# Shaping a minibinder for a DUF6984 protein

The starting design is a helical minibinder of 71 residues. Its first two helices lie against strands and loops of the target, a DUF6984 family protein from Xanthomonas campestris.

Target: MNMRALYEFEKNLIDRVAESISGEAGVQLRLDARAASAVDCYSDYSKVSFIIDGYERPLYRGQRQFPAEIRAFDSDEEELTLNLYGDSNGRLFELEVIRWGGGQVISPRWDSLSIF

Starting binder: DEFQRELKKLLQAAWPAIKQSGHPRQEEALQMLKEAGARANQLQNEGVSKEEILRSVFESFEEIIELLRQN

The predicted pose of the binder on its target:
């Protein structure tokens, strides 16, 4: 298992999503991001799993999208949907990049990232 | 165009709902959804009517729903 530190754009994305969440859930998401390592699940950047130091993750019972609509553009200008997910306890779980036009994610332009 | 944008929104809403289900075959369902989107795009490039494209997507949704009913 090849764990890595979060990229700066990942930290920024999670922080911006957390800003939109009031109360303890937003605070927890920011704490999770500071304690997390990332695992790239595929050779394209289509799925990133997070491992939170000191957190024993429950048995998988589905995942819930944090309330943010995230868009970016790939290097060929194809639109990408990004979904950030928590586990059943609301803890940082997965970042997913979906390329609806088909094919693998090529090379996202992270300066094109928009969060709504 | 407007139709392609609305179709993308429909697919985008279905995706996280499948992942929230926690179904053991959710990866299969997600693949079916992605294939439905690719097929819809191909049909649009071939000049197929909007009604026929929507019918194709709806048939895929029915298959996905049936698969996810089977626990």
């Amino acid at each position: 298992m090849n764990m890595r530190a979060l990229y700066e754009f990942e930290k920024n994305l999670i922080d911006r999503v957390a800003e939109s969440i009031s109360g303890e859930a937003g605070v927890q998401l920011r704490l999770d991001a500071r304690a997390a390592s990332a695992v790239d699940c595929y050779s394209d950047y289509s799925k990133v799993s997070f491992i939170i130091d000191g957190y024993e993750r429950p048995l998988y019972r589905g995942q819930r999208q944090f309330p943010a609509e995230i868009r970016a553009f790939d290097s060929d200008e194809e639109e990408l949907t990004l979904n950030l997910y928590g586990d059943s306890n609301g803890r940082l779980f997965e970042l997913e990049v979906i390329r609806w036009g088909g094919g693998q994610v090529i090379s996202p332009r992270w300066d094109s990232l928009s969060i709504f | 165009d407007e139709f392609q944008r609305e179709l993308k929104k429909l697919l985008q809403a279905a995706w996280p709902a499948i992942k929230q289900s926690g179904h053991p075959r959710q990866e299969e369902a997600l693949q079916m959804l992605k294939e439905a989107g690719a097929r819809a795009n191909q049909l649009q490039n071939e000049g197929v009517s909007k009604e026929e494209i929507l019918r194709s997507v709806f048939e895929s949704f029915e298959e996905i729903i049936e698969l996810l009913r089977q626990n």

On the binder's first helix, K8, L11, Q12 and W15 gather around the target's W100, while K19 forms salt bridges with the target's E94 and E96. From the second helix, Q26 meets the target's Y60.

Nothing here is measured in a lab: every structure and outcome is a computed prediction. Each variant mutates the binder and is compared with its parent, the best design so far.

## The surface around the target's W100

Does Q12N affect how the binder binds the target?

Prediction: It seems to: binding improves. The shorter amide keeps its hydrogen bond to the target's T81, now packs against that residue too, and adds a hydrogen bond to the target's W100. The binder's L33 and K34 also settle against W100, suggesting a closer fit. Q12N is carried forward.

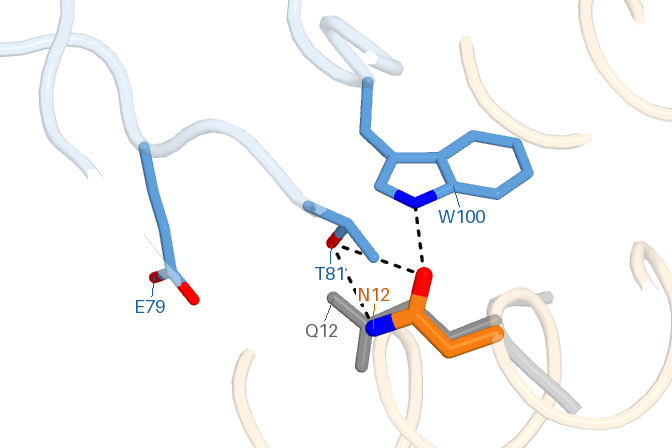
Q12N, with the old side chain gray, the new one orange, and the target's E79, T81 and W100 blue. The close-ups each come from a single predicted structure, whose polar contacts are dashed; the text goes by what most predictions agree on, which may be fewer bonds.

Does binding drop with Q20E, E27Q and L33Q?

Prediction: Yes, it drops sharply. In the parent, Q20 lies along the target's Q63 and R64, E27 grazes the target's K47, and L33 leans on the target's W100. The variant cannot be placed reliably, so its contacts offer no explanation.

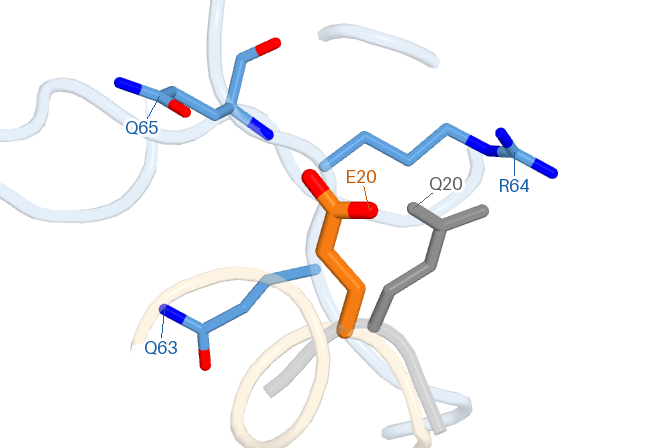
Q20E, laid onto the earlier design's pose, beside the target's Q63, R64 and Q65.

Are W15H, Q26E and E27R worth making?

Prediction: Probably, yes. A gain in binding is expected. H15 keeps tryptophan's contacts with the target's E96, I98 and W100 and adds hydrogen bonds to its N83 and Y85. E26 still holds the target's Y60, while R27 only brushes the target's Y42. A small polar ring may suit these partly polar strands, though its effect is not isolated. All three mutations are kept.

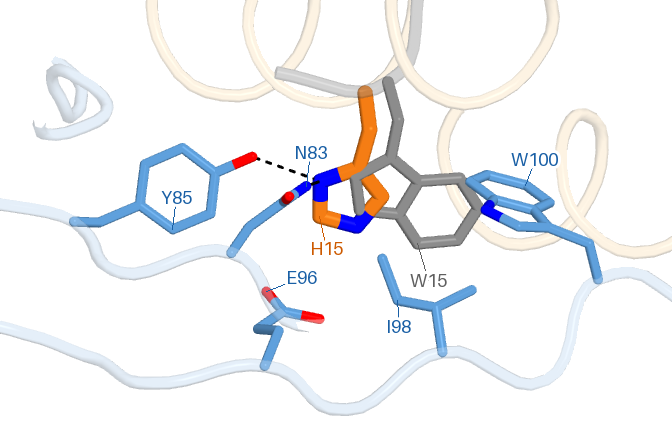
W15H among the target's N83, Y85, E96, I98 and W100.

Does K34E, on the second helix, change binding?

Prediction: It seems to: binding weakens greatly. K34 only skims the target's W100, and glutamate finds no lasting partner. The binder also loses hydrogen bonds from H15 to the target's N83 and from A38 to the target's W100 backbone. Negative charge may be unwelcome near the target's acidic strands.

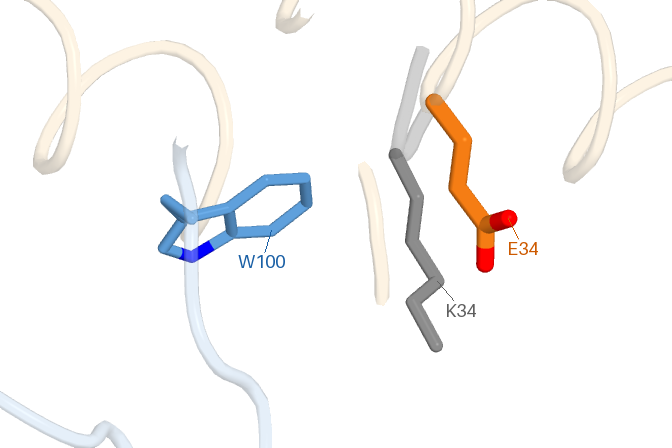
K34E beside the target's W100.

## The first helix across the strands

Is binding lower with R5L, K19E and L33Q?

Prediction: Yes, far lower, and no dependable pose emerges. The parent's R5 pairs with the target's E79, K19 pairs with the target's E94 and E96, and L33 touches the target's W100. Glutamate at 19 would plausibly repel its acidic neighbours, but the other mutations may contribute.

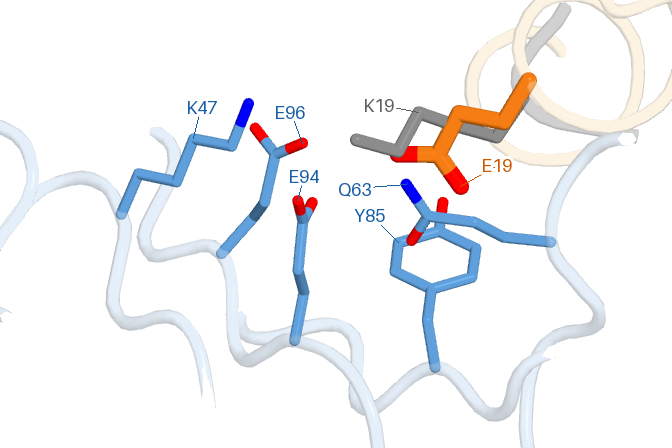
K19E, laid onto the earlier design's pose, near the target's K47, E94 and E96.

Would N12H, K19L and A38S pay off?

Prediction: Probably not; binding is expected to fall steeply, and the pose becomes uncertain. Leucine cannot replace K19's salt bridges, and histidine may crowd the spot where N12 now hydrogen-bonds to the target's N83. The parent's A38 meets the target's W100 backbone to backbone. These effects cannot be separated.

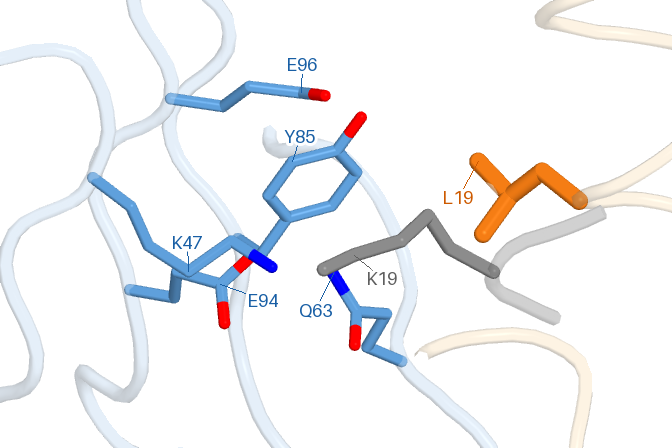
K19L near the target's Q63, Y85, E94 and E96.

Does the reversal N12Q make a difference?

Prediction: It seems to: binding is much weaker. Glutamine hydrogen-bonds to the target's T81 but gives up asparagine's bond to the target's N83 and its packing against T81 and W100. The binder shifts, and its R5 and K8 lose salt bridges. Since both side chains are amides, length is the likely issue.

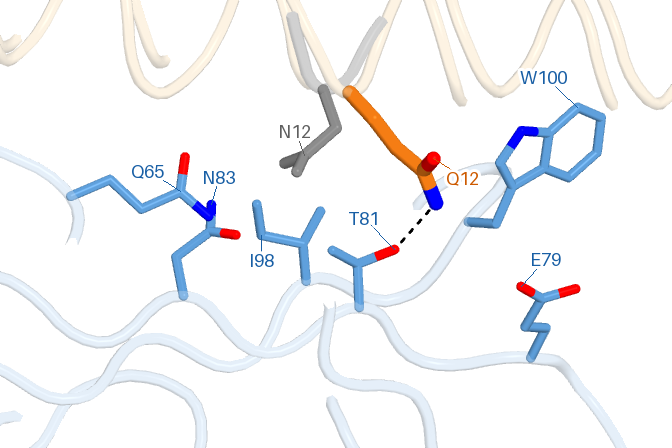
N12Q beside the target's T81, N83 and W100.

Do H15Y, Q20A and R27E reduce binding?

Prediction: Yes, it drops. Y15 still bonds to the target's E96 but lacks histidine's links to the target's N83 and Y85. A20 preserves the backbone bond to the target's Q63, and E27 gains a salt bridge with the target's K47. The larger ring at 15 may fit less well, although it is not tested alone.

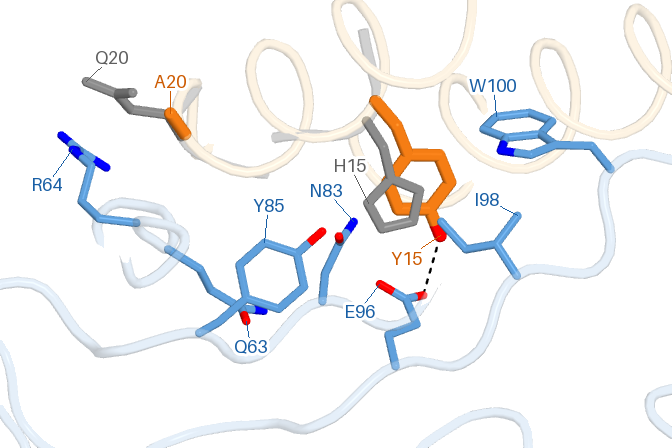
H15Y and Q20A with the target's Q63, R64, N83, Y85 and E96.

What about K9R, P16V and L33V: are they worth it?

Prediction: Probably, yes. Binding is expected to rise. R9 forms a salt bridge with the target's E69, which lysine hardly reaches, despite also sitting near the target's positive R71. V16 stays against the target's Q65, and V33 against the target's W100. The new charge pair may help, as may removing a proline from the helix. All three are kept, even though the binder's H15 loses its bonds to the target's N83 and Y85.

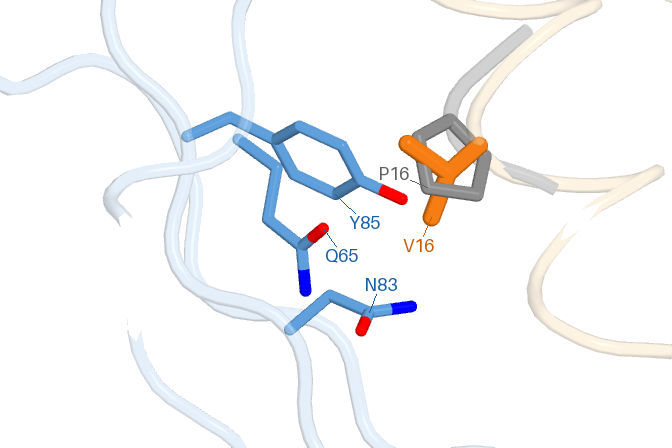
P16V beside the target's Q65, N83 and Y85.

## Along the target's loop from Y60 to Q65

Do L11V, K19M and G22Q alter binding?

Prediction: They seem to: binding weakens markedly. V11 still touches the target's W100, and Q22, in a binder loop, gains a hydrogen bond to the target's Q63. M19 retains packing against the target's Y85 but loses lysine's hold on the target's Q63, E94 and E96. The missing charge is a likely cause.

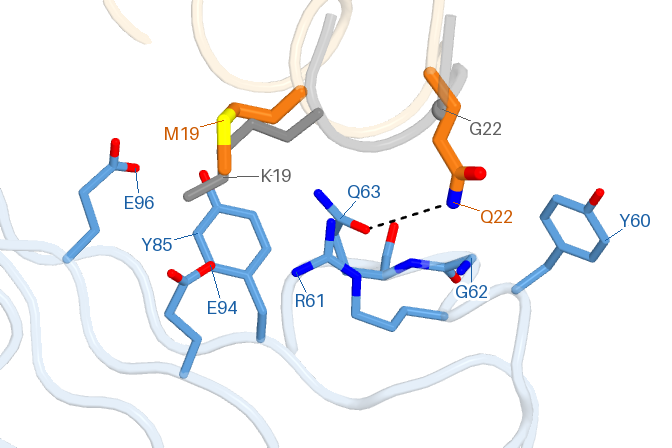
K19M and G22Q with the target's Y60, Q63, Y85, E94 and E96.

Does binding fall with N12Q, V16F and E26P?

Prediction: Yes, a long way. F16 spreads across the target's Q65, N83 and Y85, but Q12 stops packing against the target's T81, and P26 lets go of the target's Y60. N12Q is already costly alone, and proline may also disturb the second helix.

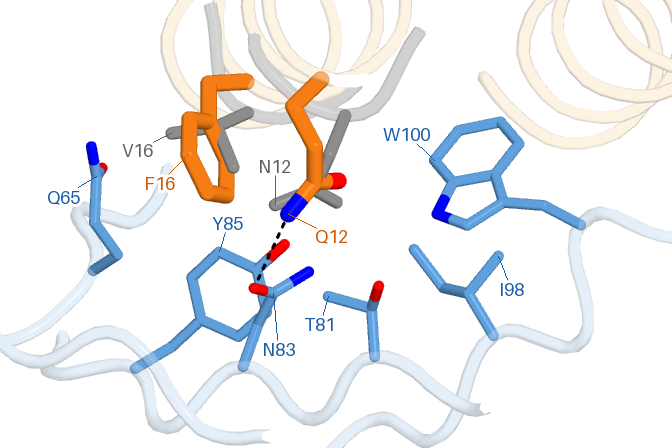
N12Q and V16F with the target's Q65, T81, N83, Y85 and W100.

Is there anything to gain from E26Q, F61I and I65V?

Prediction: Not for binding; little change is expected. Q26 keeps the hydrogen bond to the target's Y60, so a charge seems unnecessary there. Binder positions 61 and 65, on the third helix, make no sustained target contact before or after. The mutations are not kept.

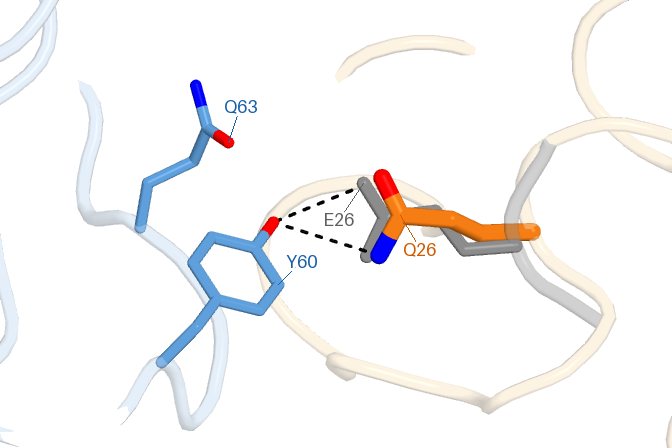
E26Q beside the target's Y60 and Q63.

## The target's E96, W100 and G101

Do H15S, G22N and K34R affect binding?

Prediction: They don't appear to. S15 loses histidine's contacts with the target's E96 and I98, while R34 reaches in to form a salt bridge with E96 and pack against I98 and W100. N22 rests along the target's Y60, R61 and G62. The gains may offset the losses, and the best design so far stands.

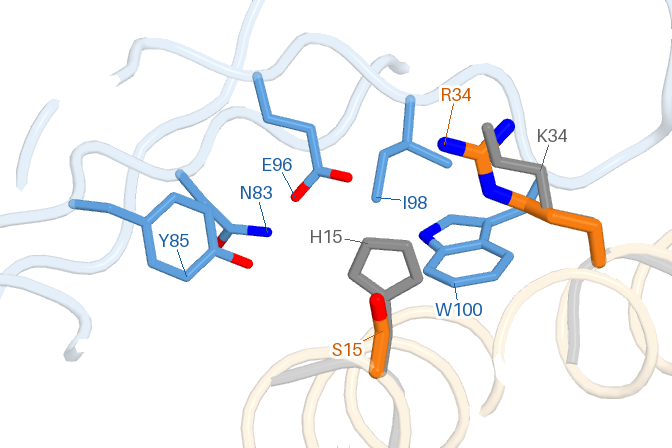
H15S and K34R around the target's E96, I98 and W100.

Does N41S, on the second helix, lower binding?

Prediction: No, it holds about steady. Serine stays against the target's G101 but loses asparagine's hydrogen bond to that backbone, suggesting the bond adds little. The binder keeps N41.

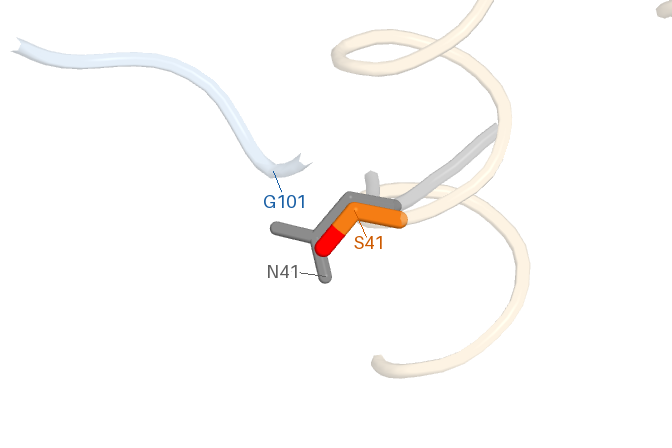
N41S beside the target's G101.

Is N41D worth making?

Prediction: Not for binding; no real change is expected. Aspartate likewise touches the target's G101 without the hydrogen bond, so this spot seems to tolerate a negative charge. It is not carried forward.

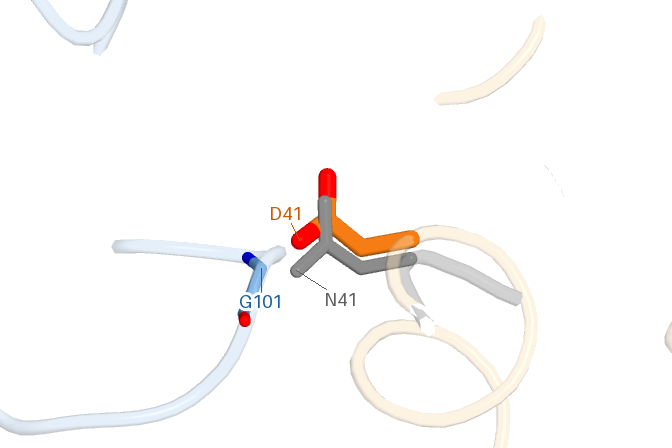
N41D beside the target's G101.

## The helices over the target's central strands

Do K8M, N12I and K19H influence binding?

Prediction: They seem to: binding weakens severely. M8 and I12 preserve packing against the target's W100 but shed the polar links to its E78, E79 and N83. H19 hydrogen-bonds to the target's E94 in place of lysine's salt bridges. Packing alone apparently cannot replace this polar network.

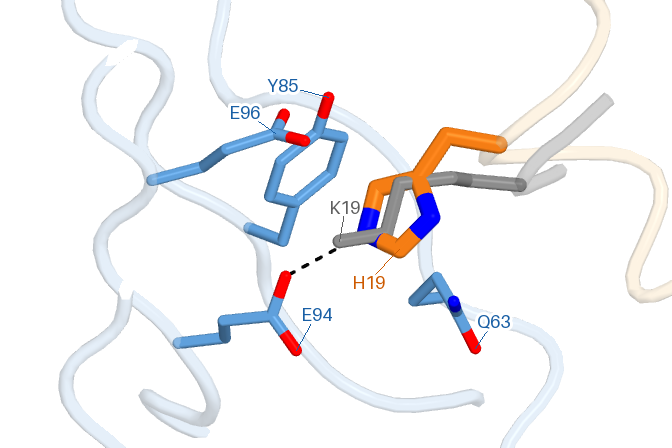
K19H among the target's Q63, Y85, E94 and E96.

Does binding decline with K19L, E26Q and K34L?

Prediction: Yes, steeply. L19 lies against the target's Q63 and Y85 without salt bridges, Q26 and L34 have no stable partners, and the binder shifts. E26Q is tolerated in an earlier variant, which points toward the loss of one or both lysines.

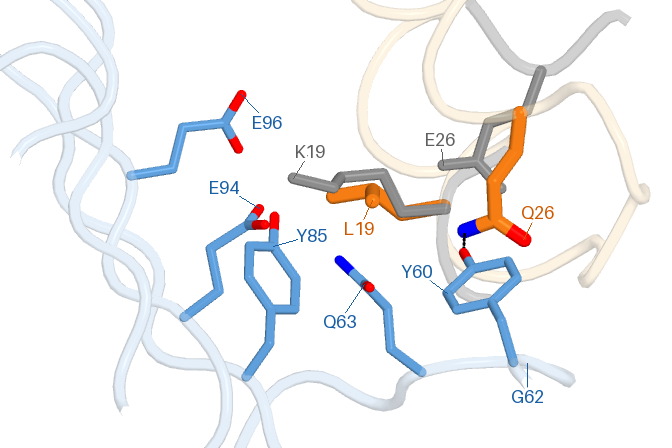
K19L and E26Q with the target's Y60, Q63, Y85, E94 and E96.

Would L11V, N12L and V16Y be worthwhile?

Prediction: Probably not; a large fall in binding is expected. V11 and L12 maintain their packing, and Y16 adds hydrogen bonds to the target's Q65 and N83. However, leucine cannot make N12's bond to N83, and the binder's R5 loses its salt bridge with the target's E79. Lost polarity at 12 or added bulk at 16 could be responsible.

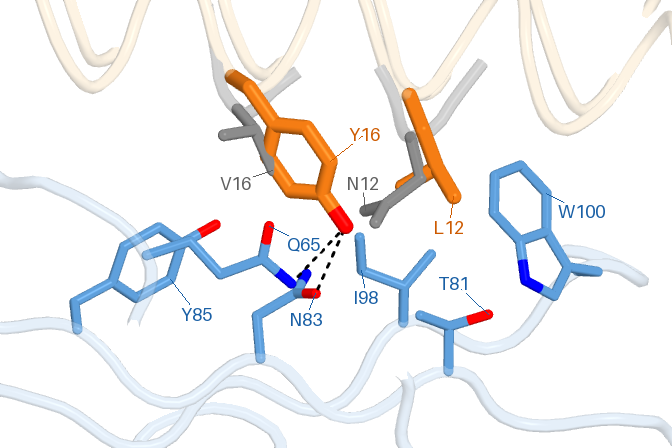
N12L and V16Y with the target's Q65, T81, N83 and W100.

Does K34P matter for binding?

Prediction: It seems to: binding weakens. Lysine has only glancing contact with the target's I98 and W100, and proline just grazes W100. Farther along the helix, the binder's N41 leaves the target's G101. Proline may distort the helix as well as remove a useful charge.

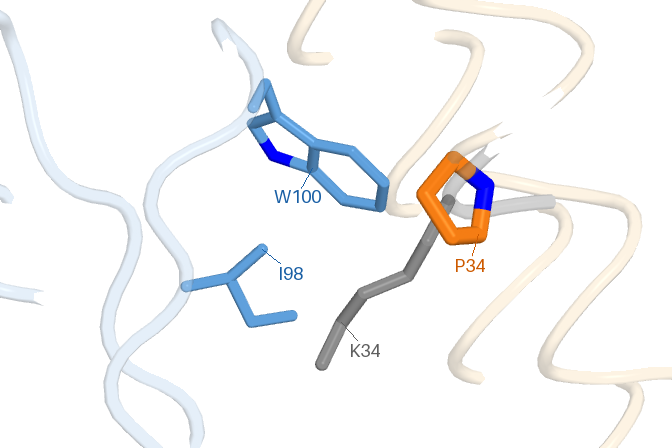
K34P beside the target's I98 and W100.

## What this target wants from a binder

The best design overall carries K9R, Q12N, W15H, P16V, Q26E, E27R and L33V. It is predicted to bind far better than the starting design, with a confidently modelled interface.

Final binder: DEFQRELKRLLNAAHVAIKQSGHPREREALQMVKEAGARANQLQNEGVSKEEILRSVFESFEEIIELLRQN

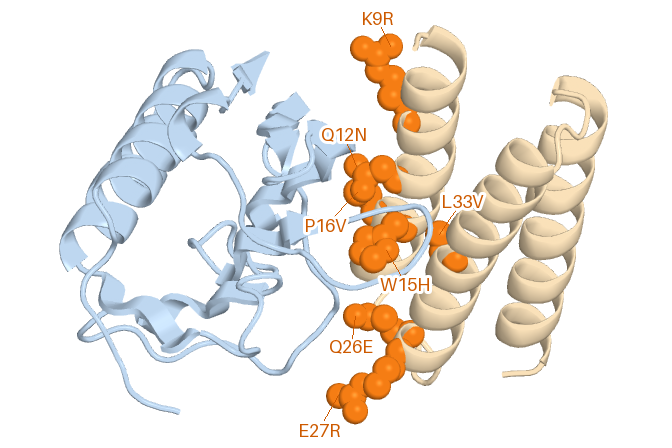
The final complex, with the target pale blue, the binder pale orange, and side chains that differ from the start as orange spheres.

The predictions favor a first helix that brings positive charges and compact polar groups to the target's strands. Asparagine at binder position 12 has the clearest support, fitting among the target's T81, N83 and W100. Lysine at 19 pairs with the target's E94 and E96, and every variant replacing it fares far worse, though each carries other mutations too. The binder's R5, K8 and R9 meet the target's acidic E79, E78 and E69.

Around the target's W100, the favored design places hydrophobic L11 and V33 alongside H15, although serine at 15 is tolerated in a variant with arginine at 34. Valine at 16 rests against the target's Q65, and either glutamate or glutamine at 26 can bond to the target's Y60. Binder position 34 appears to prefer a positive side chain even when direct contact is slight, whereas position 41 accepts several small polar ones.

The predictions argue against lengthening the amide at binder position 12, removing the positive charge at 19, or placing glutamate or proline at 34. Large aromatics at 16 also deserve caution, though they appear only alongside the loss of N12.